# Substitutions in an antibody Fv against a DUF1878 family protein

The target is a DUF1878 family protein from Bacillaceae.

Target sequence: MEKRMAKLEYHRSLLLQMVDESKNPFYSLVIAADLAKEEVEEVLSLCEELNKEYEKQKAEGLTIFTPLLLHFAGMLHPRLPLEKTIDALLKQRLFVPLMQEFKKLIETIPSS

Starting Fv, with its heavy and light chains each numbered sequentially: VH: QVQLQESGPGLVKPSQTLSLTCSFSGFSLSTKGMGVGWIRQPSGKGLEWLAYIWYNDDKYYNPSLKSRLTISKDTSKNQVSLKITSVTAADTAVYFCARAFRTLIGYWGQGTLVTVSS VL: DIQMTQSTSSLSASVGDRVTITCRASQRVGLMLAWYQQKPGKAVKLLIYYTFVLASGVPSRFSGSGSGTDYTLTISSLQQEDFATYFCQQSETVHPTFGQGTKLEIK

Every structure and change in binding described here is computed, not measured.

## Round 1: heavy D58→Q + light G30→H + light M32→L

Do these substitutions help or harm predicted binding?

Prediction: They harm it greatly. In the starting design, heavy D58 forms a salt bridge with target R79, light M32 rests against target L82, and light G30 grazes target E83. The variant cannot be placed reliably on the target, and no single substitution can be blamed. The starting design stays.

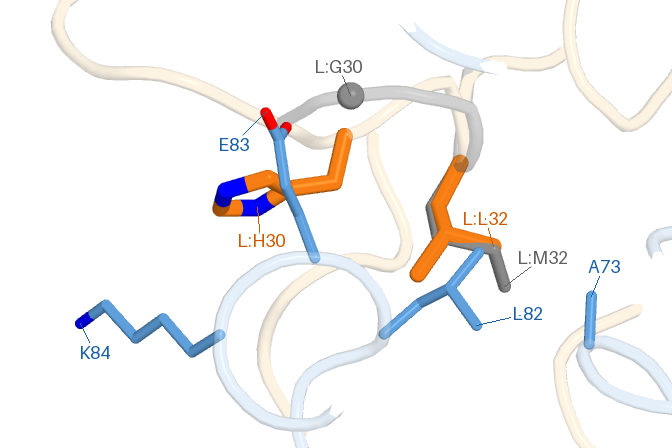
Light G30→H + M32→L overlaid on the earlier pose near target A73, L82, E83 and K84, with old side chains gray, new ones orange and target residues blue. In every panel, a dashed line is a polar contact in that particular model; the text follows the consensus of the predictions, so the two can differ.

## Round 2: heavy W54→Y

Is this variant expected to hold the target as well as before?

Prediction: Yes, and far better. In CDR-H2, W54 has no steady contact, while tyrosine just reaches target P78. Heavy F101 gains packing on target M75 and light S65 on target S111, although light V94 loses its packing on target R79. The tyrosine's faint contact hardly explains the gain, which may reflect a wider shift in fit. The substitution is carried forward.

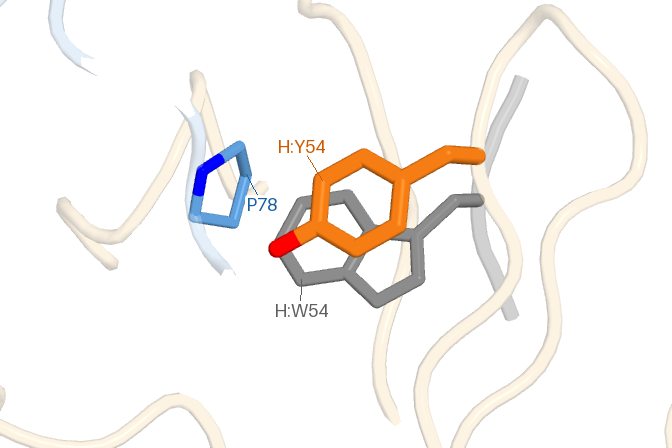
Heavy W54→Y beside target P78.

## Round 3: heavy K32→G + heavy Y60→N

Where does this variant rank against the best design so far?

Prediction: Far below it. Heavy K32 in CDR-H1 gives up a salt bridge with target E42, and heavy Y60 in CDR-H2 gives up a hydrogen bond and packing with target R79. Neither replacement makes steady contact, and heavy F101 comes off target M75. Any of these losses could outweigh the packing gained elsewhere. The pair is dropped.

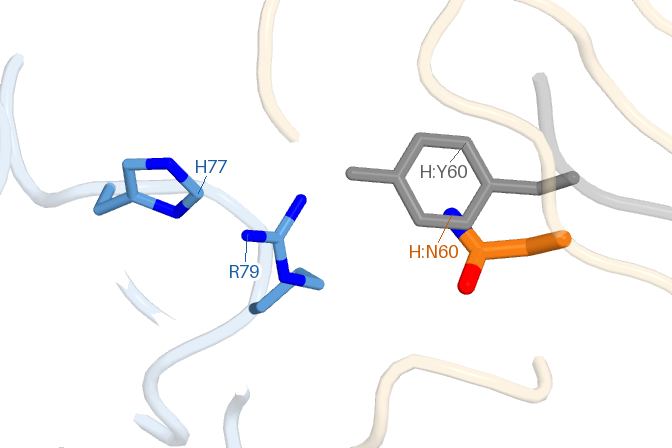
Heavy Y60→N near target H77 and R79.

## Round 4: light M32→S

Does serine here help or harm modelled binding?

Prediction: It harms it greatly. The CDR-L1 methionine packs against target L82, which serine scarcely reaches. A short polar side chain probably leaves that leucine poorly covered. Methionine stays.

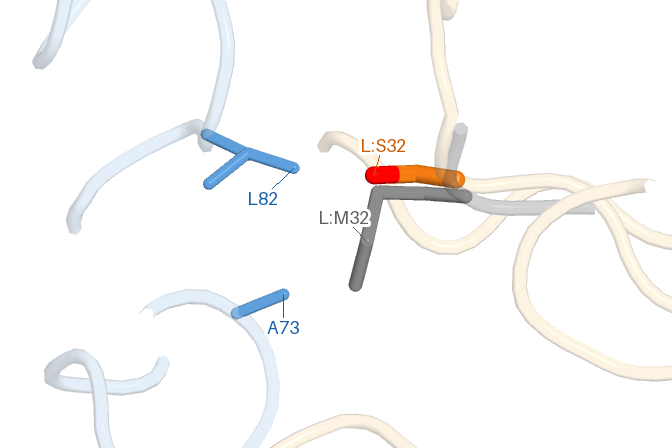
Light M32→S near target A73 and L82.

## Round 5: light F52→S

Is the target predicted to be held as firmly after this substitution?

Prediction: No, less firmly. The CDR-L2 phenylalanine lies against target T66, I109 and P110, whereas serine only brushes the last two. Lost hydrophobic contact is the likely cost, and phenylalanine is retained.

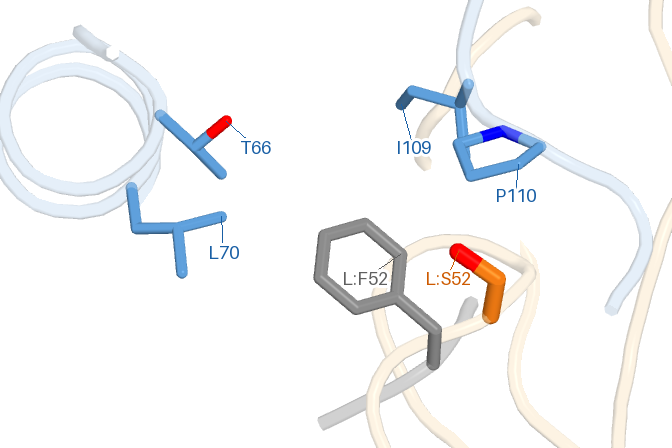
Light F52→S near target T66, L70, I109 and P110.

## Round 6: heavy Y60→L + light R28→Q

How does this pair compare with the best design so far?

Prediction: About level. Leucine keeps the packing on target R79 without the hydrogen bond, and glutamine in CDR-L1 loses the salt bridge to target E83. Light E92 also comes close to the like-charged target E83. New contacts may compensate: heavy Y54 packs against target P78, and the heavy K59 backbone hydrogen-bonds to target R79. Neither substitution is kept.

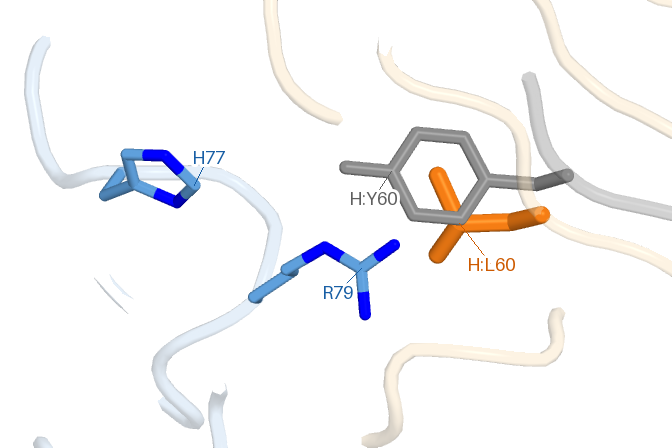
Heavy Y60→L near target H77 and R79.

## Round 7: light G30→H

Is histidine here a help or a harm to computed binding?

Prediction: A large harm. This CDR-L1 glycine skims target E83, I106 and I109, and with histidine no dependable complex emerges. The ring may not fit, or the loop may need glycine's backbone freedom. This substitution alone could account for round 1, and glycine stays.

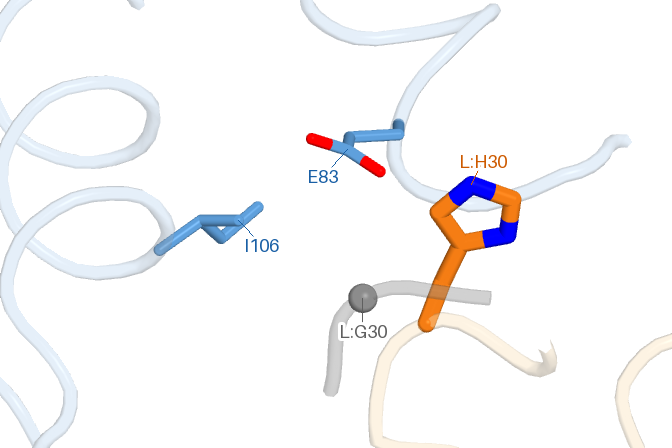
Light G30→H near target E83 and I106.

## Round 8: heavy R102→G + light F52→L

Does the modelled Fv hold on as well with this pair?

Prediction: No, far less well. Beforehand, heavy R102 in CDR-H3 packs against target P78, and light F52 against target T66, I109 and P110. The variant's position is too uncertain to assign contacts, and this round cannot separate the two effects. Both are discarded.

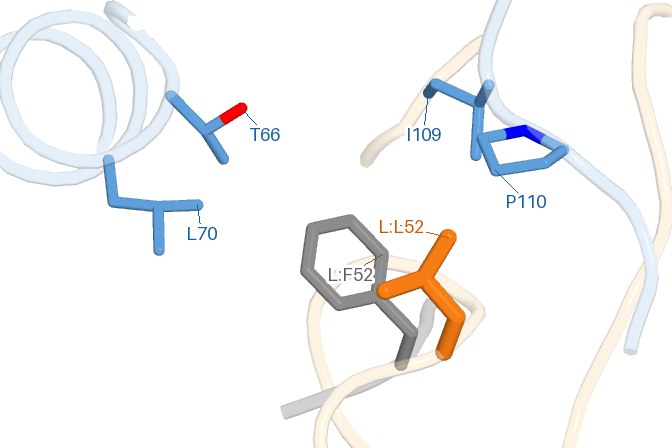
Light F52→L near target T66, L70, I109 and P110.

## Round 9: light T51→N

Where does this substitution stand against the best design so far?

Prediction: Roughly level. The CDR-L2 threonine packs against target I109, while asparagine only grazes I109 and P110. That packing apparently contributes little. Threonine remains.

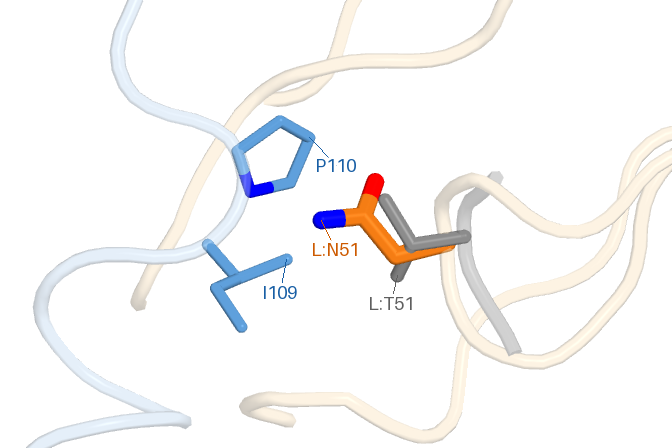
Light T51→N beside target I109 and P110.

## Round 10: heavy R102→E + light E92→I

Does this pair help or harm predicted binding?

Prediction: It harms it severely. Heavy R102 lies against target P78, while light E92 in CDR-L3 packs against target P81 and hydrogen-bonds to the backbone of target L82 and E83. Their replacements yield no trustworthy pose. Isoleucine's side chain cannot form those bonds, and the charge reversal may also hurt, but their shares are unknown. Neither is kept.

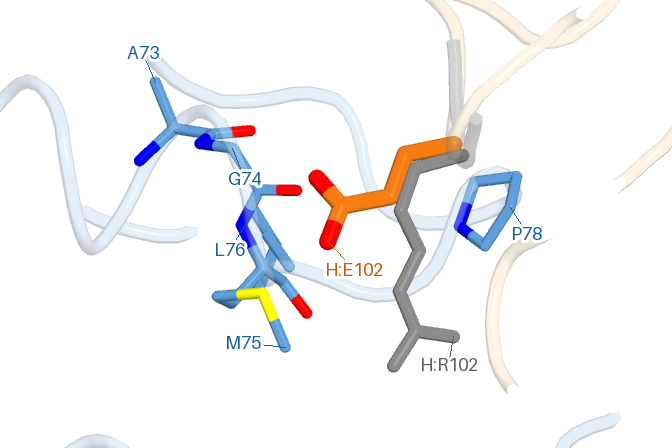
Heavy R102→E overlaid on the earlier pose near target A73, G74, M75, L76 and P78.

## Round 11: heavy Y60→E + heavy A100→V

Is this variant expected to keep its hold on the target?

Prediction: Yes, and it holds better. Glutamate still packs against target R79 and replaces the hydrogen bond with a salt bridge. Heavy Y54 gains packing on target P78, and light V94 on target R79. Neither alanine nor valine at heavy 100 in CDR-H3 makes steady contact. Charge pairing is a plausible cause, though valine could contribute by shaping the loop. Both are carried forward.

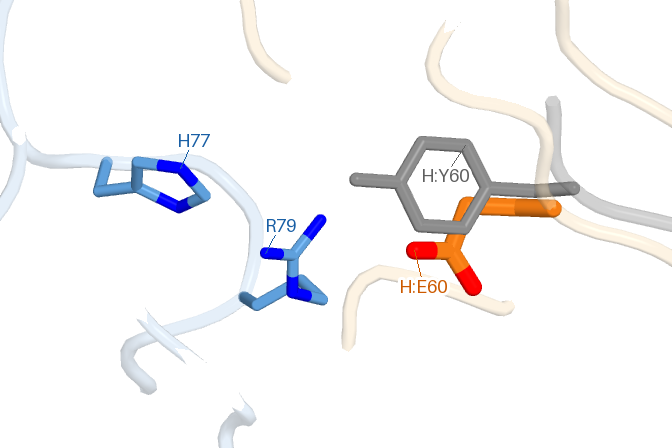
Heavy Y60→E near target H77 and R79.

## Round 12: heavy E60→Y + heavy V100→A + heavy R102→G

How does this combination rank against the best design so far?

Prediction: Far below it. It removes the glutamate paired with target R79 and the arginine that now packs against target M75 and hydrogen-bonds to its backbone. No reliable pose remains. The variant is simply the round 2 design plus heavy R102→G, which points to the missing arginine as the main cause. The round 11 design stands.

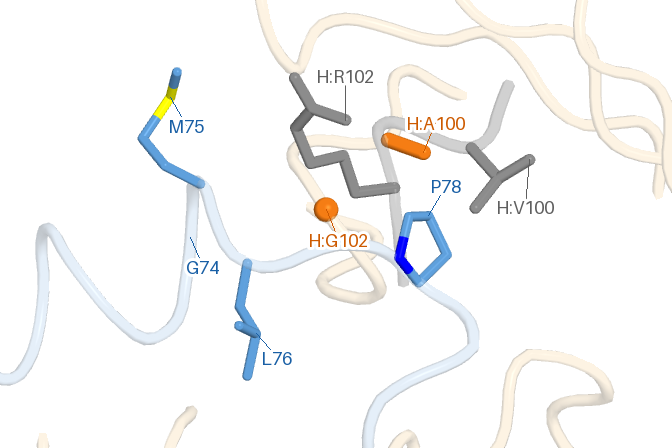
Heavy R102→G + V100→A near target G74, M75, L76 and P78.

## Round 13: heavy K32→Q + heavy E60→Q + heavy T103→W

Is computed binding helped or harmed by this set?

Prediction: Greatly harmed. Neutral glutamines cannot keep the salt bridges to target E42 and R79, and tryptophan may be too bulky where the CDR-H3 threonine meets target P78. With the variant's placement unresolved, these explanations remain tentative. The set is dropped.

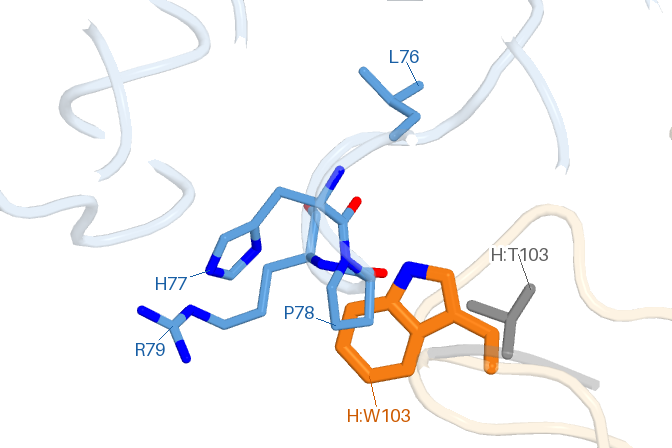
Heavy T103→W overlaid on the earlier pose near target L76, H77, P78 and R79.

## Round 14: light R28→L + light V53→I

Is the predicted hold as good after these substitutions?

Prediction: No, it is much weaker. Light R28 packs against target E83 and forms a salt bridge with it, whereas leucine hardly reaches it. In CDR-L2, isoleucine makes less contact with target L70 than valine does, despite being larger. Round 6 loses the same salt bridge without a net penalty, so that loss may not be the whole explanation. Neither is retained.

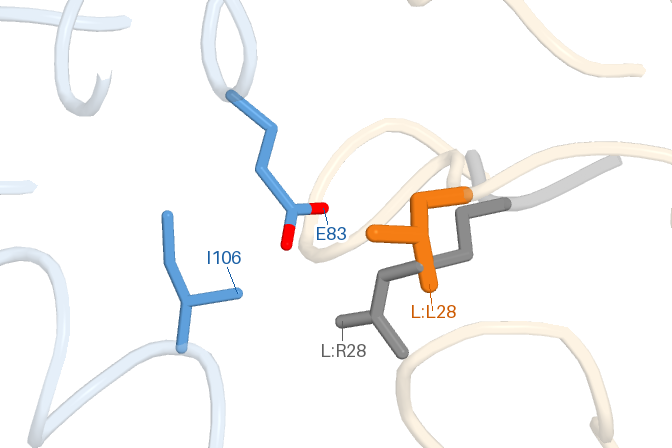
Light R28→L near target E83 and I106.

## Round 15: heavy R102→I + heavy T103→L + light T51→Q

Where does this variant sit relative to the best design so far?

Prediction: Far below it. Heavy R102 and T103 engage target M75 and P78 respectively, while light T51 now has no steady contact. The variant cannot be positioned with confidence. Isoleucine lacks arginine's reach and hydrogen-bonding group, a likely cost, although the other substitutions may contribute. None is kept.

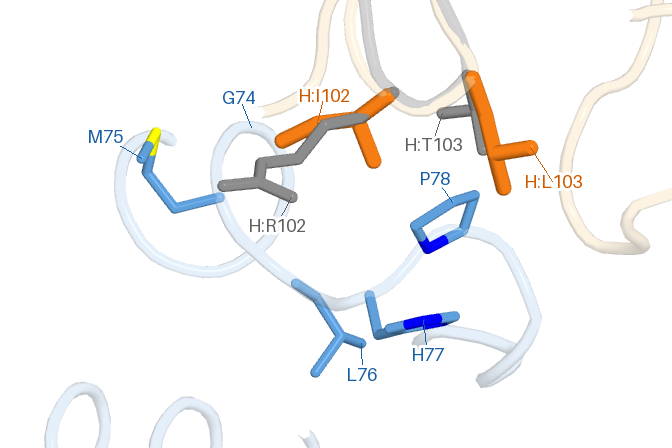
Heavy R102→I + T103→L overlaid on the earlier pose near target G74, M75, L76, H77 and P78.

## Round 16: heavy Y54→W + heavy G106→D + light F52→L

Do these substitutions help or harm modelled binding?

Prediction: They help. The restored tryptophan packs against target P78 as tyrosine does, so tyrosine's earlier advantage may depend on its surroundings. Heavy 106 in CDR-H3 has no steady contact before or after. Light L52 keeps target I109 but gives up T66 and P110, and heavy R102 adds packing on target P78. These contacts do not clearly explain the gain, and no substitution can be credited alone. All are carried forward.

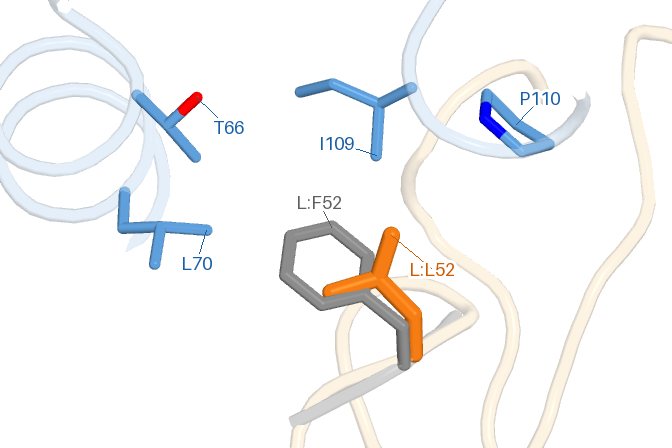
Light F52→L beside target T66, L70, I109 and P110.

## What this target wants from a binder

The round 16 design is the best overall and is predicted to bind far better than the start. Its net substitutions are heavy Y60→E + heavy A100→V + heavy G106→D + light F52→L.

Final sequence: VH: QVQLQESGPGLVKPSQTLSLTCSFSGFSLSTKGMGVGWIRQPSGKGLEWLAYIWYNDDKEYNPSLKSRLTISKDTSKNQVSLKITSVTAADTAVYFCARVFRTLIDYWGQGTLVTVSS VL: DIQMTQSTSSLSASVGDRVTITCRASQRVGLMLAWYQQKPGKAVKLLIYYTLVLASGVPSRFSGSGSGTDYTLTISSLQQEDFATYFCQQSETVHPTFGQGTKLEIK

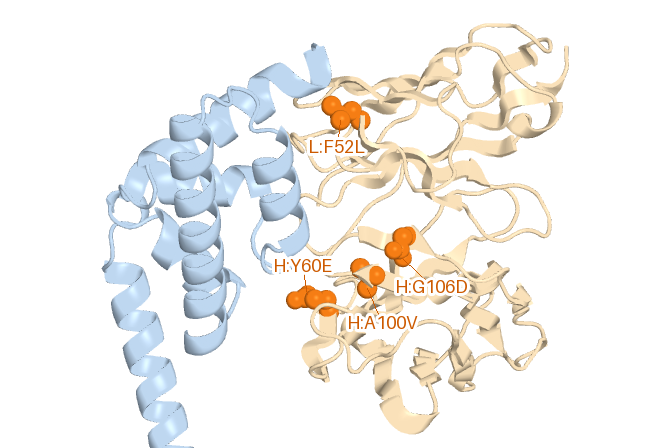
The final complex, with the target pale blue, the binder pale orange and side chains that differ from the start as orange spheres.

Along the target stretch from M75 to R79, the predictions favor arginine at heavy 102, supported by heavy F101, heavy T103 and an aromatic ring at heavy 54. Acidic heavy D58 and E60 face target R79, although only D58 forms a salt bridge in the final model.

On the target's helices, they favor hydrophobic cover: light M32 on target L82, and leucine or phenylalanine at light 52 on target I109. Light L31, Y50 and V53 extend that cover to target L69, L70 and A73. The best design also keeps heavy K32 paired with target E42, light R28 paired with target E83, and light E92 hydrogen-bonded to the target backbone from L82 to K84, though none of these polar contacts is tested alone.

The predictions argue against serine at light 32 or 52, against histidine in place of light G30, and against replacing heavy R102, since every variant without that arginine fares far worse.